# Fitting an antibody to an acidic surface on HigA

How do you bind a surface where acidic side chains sit among aromatic rings and other nonpolar groups? Covering the nonpolar parts is favorable, but covering a carboxylate strips away its water, a cost that hydrogen bonds or salt bridges must repay.

That is the problem posed by our target, a HigA-family addiction module antidote protein from Pseudomonadota. The binder is an antibody Fv, numbered sequentially along each chain. All structures and binding outcomes here are computed, not measured.

Target sequence: MVKTHGNEFRPDYAVAPGEVLGEELEVRGMTQQELAKRTGLSPNYIVSVVQAKSSITPETALKFERTLGMPADYWLNLESEYQQALPWDYE

Starting design: VH: EVQLVESGGDLVKPGGSLKLSCAASRFLVRHYWISWVRQTPDKRLEWVATISRGFRETYYPDSVKGRFTISRDNAKNTLYLQMSSLRSEDTAMYYCARFLQAGLGYWGQGTSVTVSS VL: DVVMTQTPLSLPVSLGDQASISCRSSQSLLDDDGKDHLHWYLQKPGQSPKVLMYKASNRASGVSDRFSGSGSGTDFTLKISRVEAEDLGVYFCSQYVQTPITFGAGTKLELK

Each variant is built on and compared with the baseline, the best design so far.

## 1. Heavy-chain Y32→F/Q101→R

Heavy-chain Y32, in CDR-H1, rests against target Y74, while Q101 in CDR-H3 meets target E81 and A85. After these mutations, predicted affinity is about the same, so the baseline stays.

The phenylalanine contacts target L78, and the arginine hydrogen-bonds to target Q84 and, backbone to backbone, A14. Two light-chain hydrogen bonds disappear, possibly cancelling the gains.

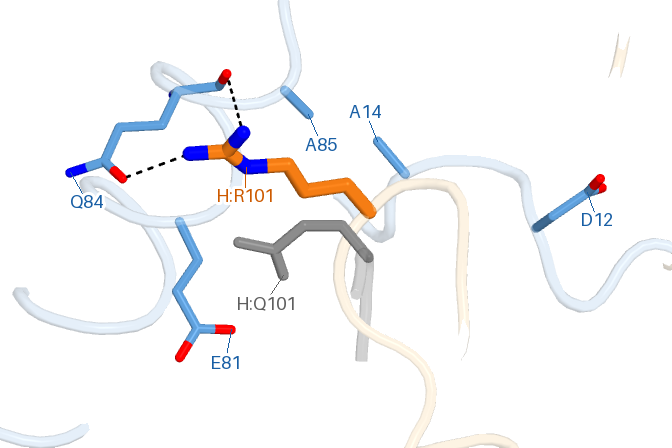
Heavy-chain Q101→R, with the old side chain gray, the new one orange, and target residues including A14, Q84 and A85 blue. Throughout, dashed lines are the polar contacts of just the one model drawn; some don't hold up in repeat predictions, and the text doesn't count them.

## 2. Heavy-chain R53→E and light-chain I101→V

R53 in CDR-H2 touches target V15 and forms salt bridges with target E19 and E23. I101 in CDR-L3 contacts target F9. The prediction is that this pair weakens binding.

The pose shifts, and the glutamate lies against target Y13, while the valine keeps the F9 contact. Reversing a charge beside two acids is the likelier culprit.

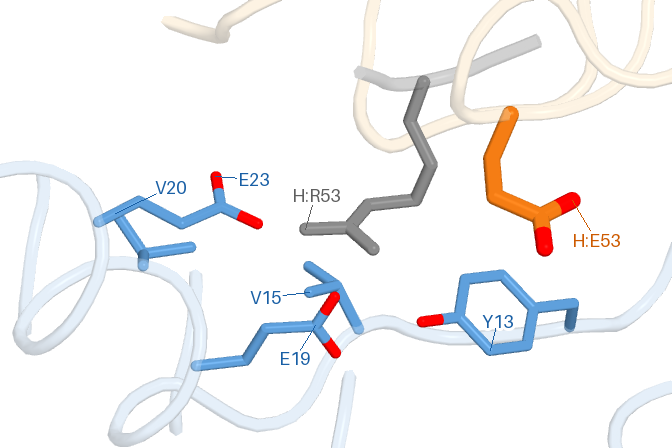
Heavy-chain R53→E with target Y13, V15, E19 and E23.

## 3. Heavy-chain R26→Y/H31→R

In CDR-H1, R26 only grazes target Y74, whereas H31 nestles among target V20, E24, M70 and Y74, hydrogen-bonding to E24 and Y74. When you put both mutations in, predicted affinity falls sharply.

No reliable pose emerges. Arginine may be too long for the histidine's niche, but the two effects cannot be separated.

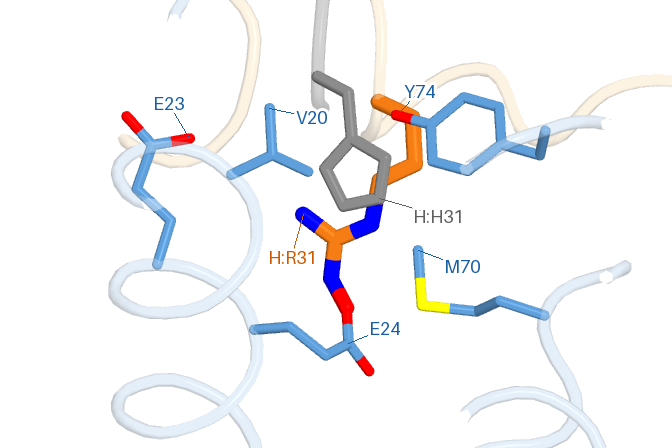
Heavy-chain H31→R with target V20, E24, M70 and Y74.

## 4. Heavy-chain H31→Y/E57→N

The same well-connected histidine changes alongside E57 in CDR-H2, which brushes target G6 and N7. The computed verdict: destabilizing for binding.

The asparagine hydrogen-bonds to the target G6 backbone, but the tyrosine retains only target M70, and heavy-chain F27 and L28 lose contacts with target Y74. The larger ring seems to unsettle CDR-H1 in this setting.

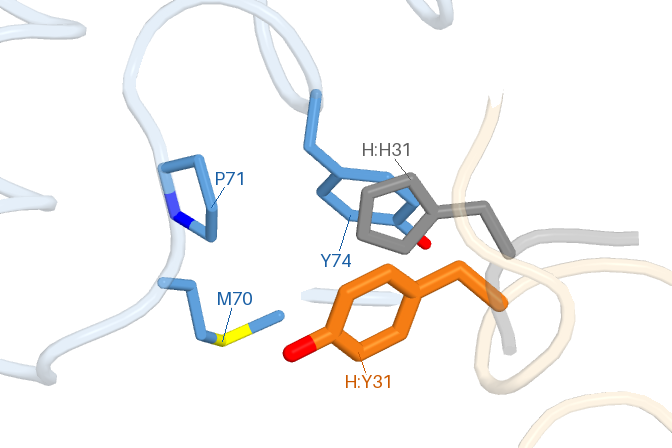
Heavy-chain H31→Y with target M70, P71 and Y74, the old binder overlaid on the new pose.

## 5. Heavy-chain F27→N

F27 in CDR-H1 leans on target Y74. Once it becomes asparagine, the binder is expected to grip more loosely than the baseline.

The asparagine finds no lasting partner. Heavy-chain L28 also loses its hydrogen bond to target Y74, and heavy-chain R98 and L100 release target E81, suggesting that the ring helps position both loops.

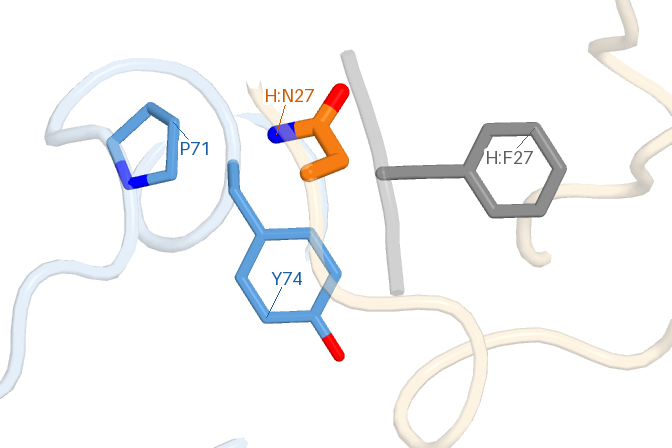
Heavy-chain F27→N with target P71 and Y74.

## 6. Heavy-chain R30→N/Y59→F

R30 in CDR-H1 pairs with target E24 but lies near positively charged target R28. Y59 in CDR-H2 touches target F9. Compared with the baseline, this variant is predicted to reduce affinity greatly.

The complex is too uncertain to interpret, so losing the charge, the hydroxyl or both could be responsible.

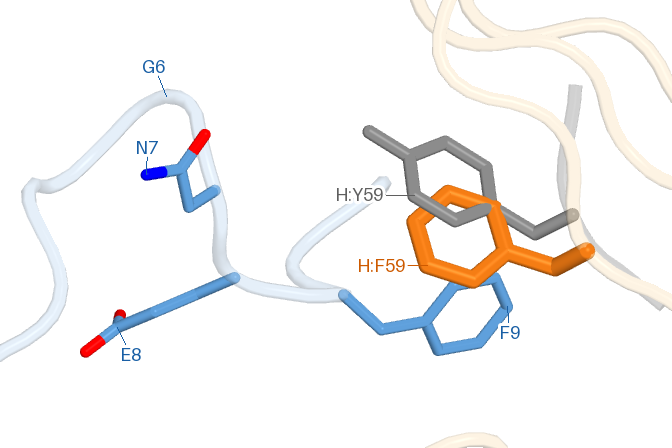
Heavy-chain Y59→F with target G6, N7, E8 and F9.

## 7. Heavy-chain R30→S/H31→Y/F55→S/E57→N

Heavy-chain R30 and H31 both engage target E24. In CDR-H2, F55 has no stable contact and E57 skims target G6 and N7. After all four mutations, modelled affinity is far lower.

There is no dependable pose to explain why, though replacing both partners of target E24 may contribute.

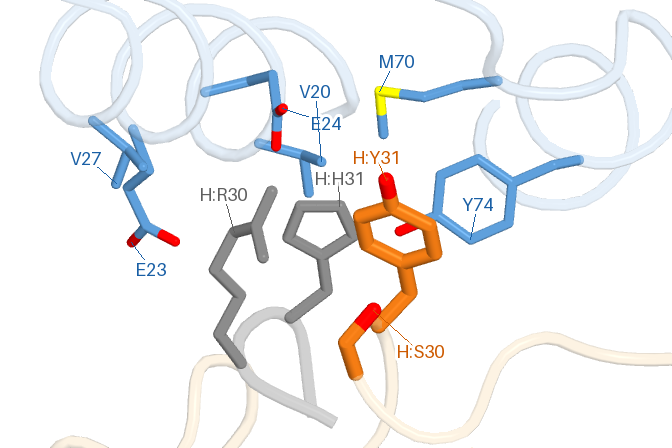
Heavy-chain R30→S/H31→Y with target V20, E23, E24 and Y74.

## 8. Heavy-chain W33→Y

W33 in CDR-H1 spreads across target F9, R10 and P11. The prediction is that tyrosine here weakens binding severely.

The binder can no longer be placed with confidence, and this time a single mutation is responsible. A smaller ring probably cannot cover this target loop as the broad indole does.

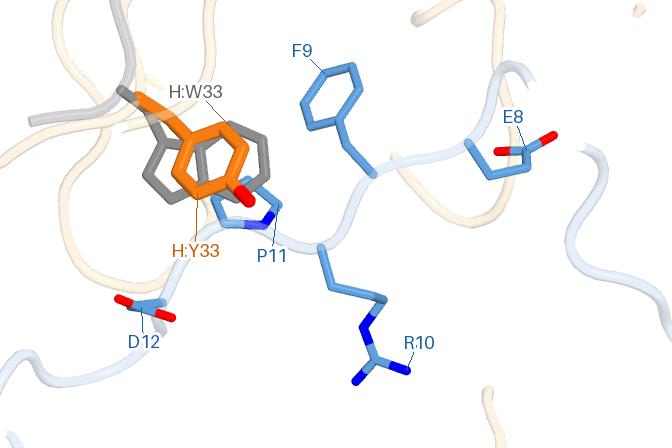
Heavy-chain W33→Y with target F9, R10 and P11.

## 9. Heavy-chain W33→F/Y59→I

Both original rings press against target F9, with the tryptophan also reaching target R10 and P11. When you make these swaps, computed affinity falls.

Both replacements still touch target F9, and the phenylalanine keeps P11 but misses R10. Heavy-chain F27 also leaves target Y74. Reduced coverage is again a plausible cause, although the isoleucine may share the blame.

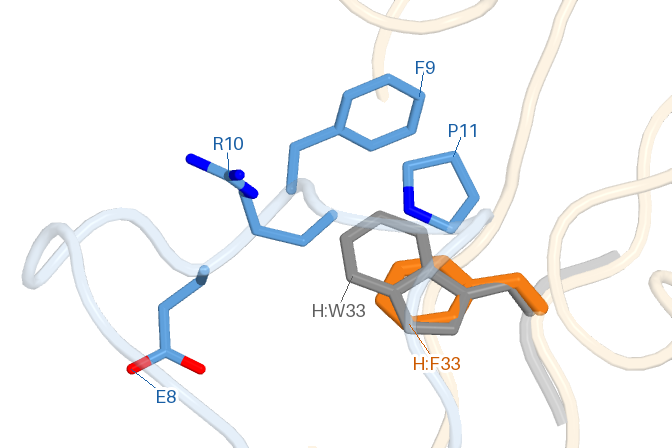
Heavy-chain W33→F with target F9, R10 and P11.

## 10. Heavy-chain Y32→R and light-chain I101→H

Heavy-chain Y32 contacts target Y74, and light-chain I101 contacts target F9. The predicted verdict: destabilizing for binding.

The arginine gains a salt bridge to target E81, the histidine stays on F9, and CDR-H3 picks up target D12. However, heavy-chain F27 loses target Y74, and light-chain K35 and K55 lose hydrogen bonds. The new contacts apparently fail to repay those losses.

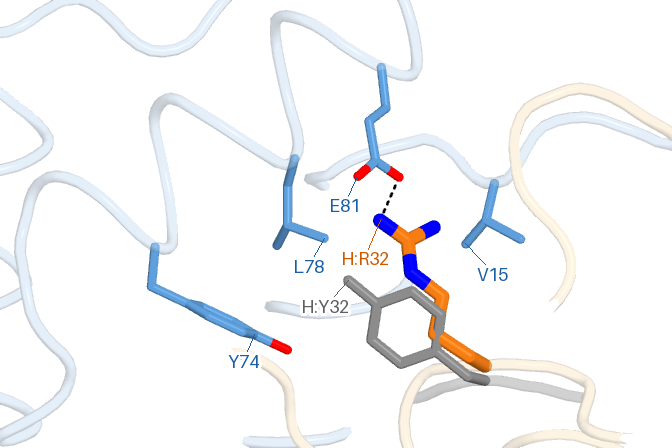
Heavy-chain Y32→R with target V15, Y74, L78 and E81.

## 11. Heavy-chain H31→Y/Y32→F/A102→G and light-chain N58→R

Heavy-chain H31 and Y32 share target Y74, and the histidine also meets target V20, E24 and M70. Neither A102 in CDR-H3 nor N58 in CDR-L2 has a regular partner. With these mutations, the binder is expected to grip more tightly, and it becomes the baseline.

The pose shifts. Heavy-chain Y31 lies against target V20 and E23 and hydrogen-bonds to E24, while heavy-chain F32 covers target V15 and L78. The glycine just reaches target P11 and D12. Light-chain R58 contacts target W88 and the Q84 backbone. Elsewhere, heavy-chain R26 gains a salt bridge to target D73, and heavy-chain Y106 a hydrogen bond to target E81.

Both CDR-H1 mutations appear in earlier variants that bring no gain, so the benefit may depend on the combination. No single mutation can take the credit.

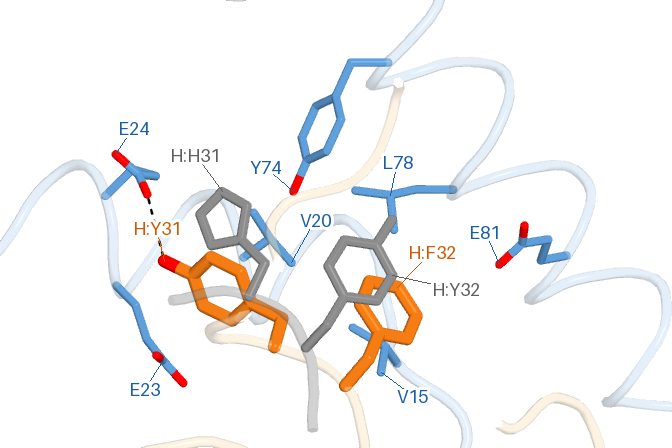
Heavy-chain H31→Y/Y32→F with target V15, V20, E23, E24 and L78.

## 12. Light-chain H37→Q

In the new baseline, H37 in CDR-L1 makes only glancing contact with target D12. Glutamine is predicted to enhance affinity, and it is carried forward.

It hydrogen-bonds to target D12, perhaps because a flexible amide reaches the carboxylate more easily than a ring. That seems to outweigh two costs: light-chain D31 now sits near the same acid, and light-chain K35 loses a hydrogen bond to the target W88 backbone.

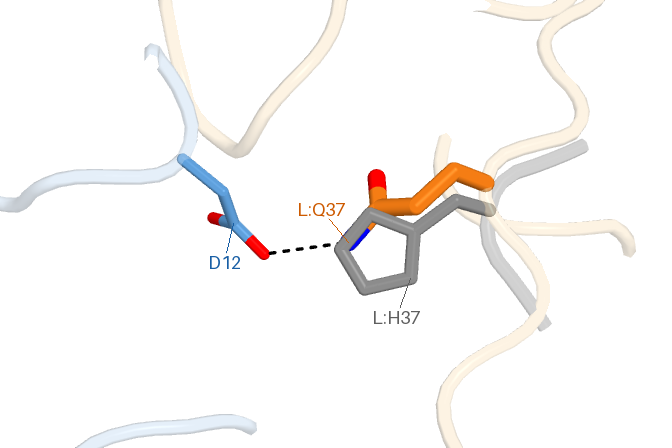
Light-chain H37→Q with target D12.

## 13. Heavy-chain L28→M

L28 in CDR-H1 now sits against target Y74. After the mutation, predicted affinity is essentially unchanged, and leucine stays.

Methionine touches both target M70 and Y74, while heavy-chain R53 loses target Y13. Either nonpolar side chain appears adequate here.

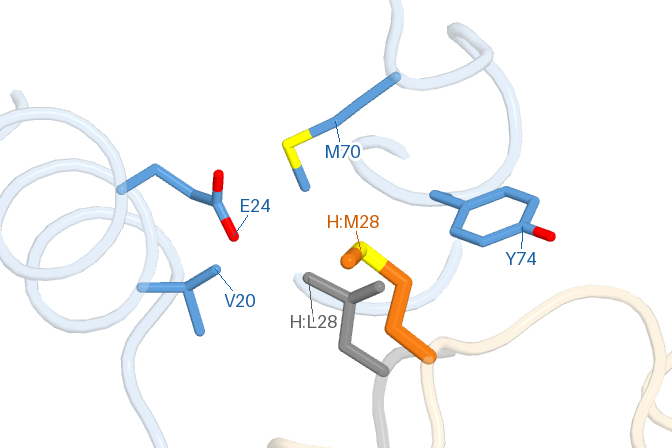
Heavy-chain L28→M with target M70 and Y74.

## 14. Heavy-chain R30→L and light-chain R58→M

Heavy-chain R30 now only brushes target E23 and V27, and light-chain R58 lies along target W88. The expectation is that replacing them weakens binding.

The leucine makes no consistent contact, the methionine keeps target W88, and light-chain K35 regains its hydrogen bond. These contacts do not explain the drop, but removing two positive charges may lessen attraction to an acidic surface.

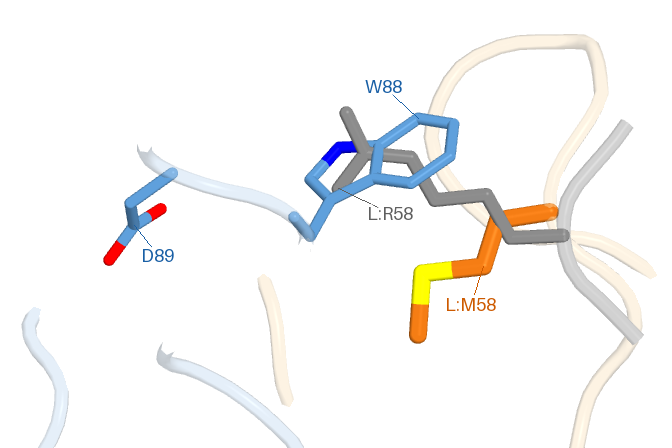
Light-chain R58→M with target W88 and D89.

## 15. Heavy-chain G54→K/E57→N

In CDR-H2, G54 has no settled contact and E57 grazes target E8. When you introduce this pair, predicted affinity rises, giving a new baseline.

The lysine forms salt bridges with target E19 and E23, while the asparagine has no steady partner. Light-chain K35 recovers its bond to target W88, though heavy-chain R26 and light-chain Y96 lose some packing. The bridges probably drive the gain, but removing an acid may also help.

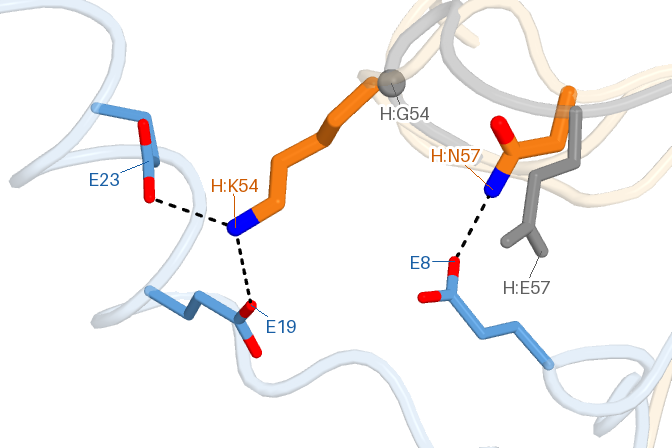
Heavy-chain G54→K/E57→N with target E8, E19 and E23.

## 16. Heavy-chain Q101→Y and light-chain L30→I/V97→I/T99→D

Heavy-chain Q101 touches target A85, and T99 in CDR-L3 touches target F9. L30 in CDR-L1 and V97 in CDR-L3 lack stable contacts. The modelled verdict: destabilizing for binding.

The tyrosine spreads over target A14, E81, Q84, A85 and W88, and both isoleucines remain unengaged. The aspartate scarcely reaches target F9, and heavy-chain W33 and K54 each lose a polar contact, though salt bridges form elsewhere. A carboxylate beside the F9 ring may cost more than the tyrosine earns.

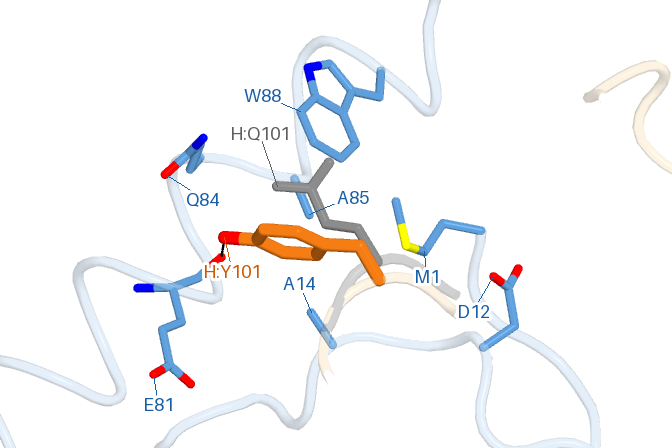
Heavy-chain Q101→Y with target A14, E81, Q84, A85 and W88.

## 17. Heavy-chain R26→A/F99→S/L100→I and light-chain D32→G

Heavy-chain R26 pairs with target D73. In CDR-H3, F99 covers target P11 and L100 meets target E81. D32 in CDR-L1 skims target M1, K3 and R10. Once all four change, the binder is expected to hold on more loosely.

The alanine keeps a backbone hydrogen bond to target N77 but cannot form the salt bridge. The serine still touches target P11, the isoleucine hardly reaches E81, and the glycine's backbone bonds to target T4. Lost charge pairing and nonpolar bulk could both matter.

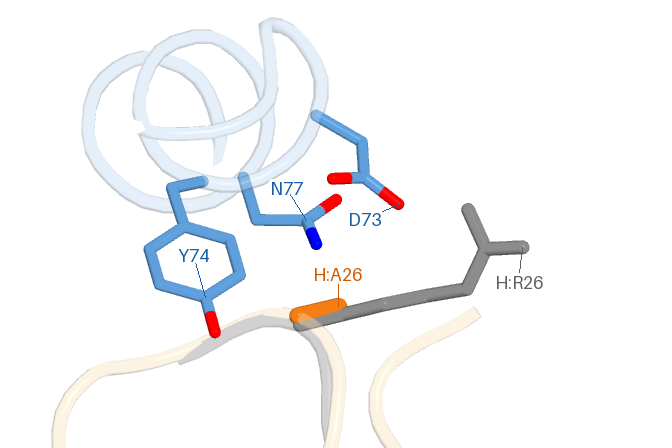
Heavy-chain R26→A with target D73, Y74 and N77.

## What this target wants

The best design is variant 15, predicted to bind far better than the start, with a confidently modelled interface. It carries heavy-chain H31→Y/Y32→F/G54→K/E57→N/A102→G and light-chain H37→Q/N58→R.

Final design: VH: EVQLVESGGDLVKPGGSLKLSCAASRFLVRYFWISWVRQTPDKRLEWVATISRKFRNTYYPDSVKGRFTISRDNAKNTLYLQMSSLRSEDTAMYYCARFLQGGLGYWGQGTSVTVSS VL: DVVMTQTPLSLPVSLGDQASISCRSSQSLLDDDGKDQLHWYLQKPGQSPKVLMYKASRRASGVSDRFSGSGSGTDFTLKISRVEAEDLGVYFCSQYVQTPITFGAGTKLELK

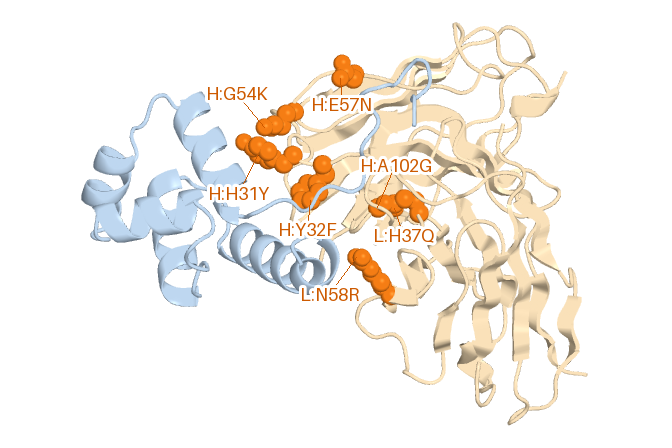
The final complex, with the target pale blue, the binder pale orange, and side chains that differ from the start as orange spheres.

The predictions favor broad, uncharged cover for target F9 and P11, led by heavy-chain W33 and supported by heavy-chain Y59 and F99 and light-chain T99 and I101. Along the helices, they favor aromatics at heavy-chain 31 and 32, in the combination found here, and accept leucine or methionine at heavy-chain 28 against target Y74.

For the acids, they favor cations and hydrogen-bond donors: heavy-chain R53 and K54 near target E19 and E23, heavy-chain R26 at target D73, heavy-chain R98 at target E81, and light-chain Q37 at target D12.

They argue against shrinking heavy-chain W33 and, at least in the starting pose, replacing heavy-chain F27 with a small polar residue. More tentatively, since these mutations come in groups, they discourage removing arginines or adding acids at the interface. Extra contacts at one position are no guarantee of a predicted gain when existing ones loosen elsewhere.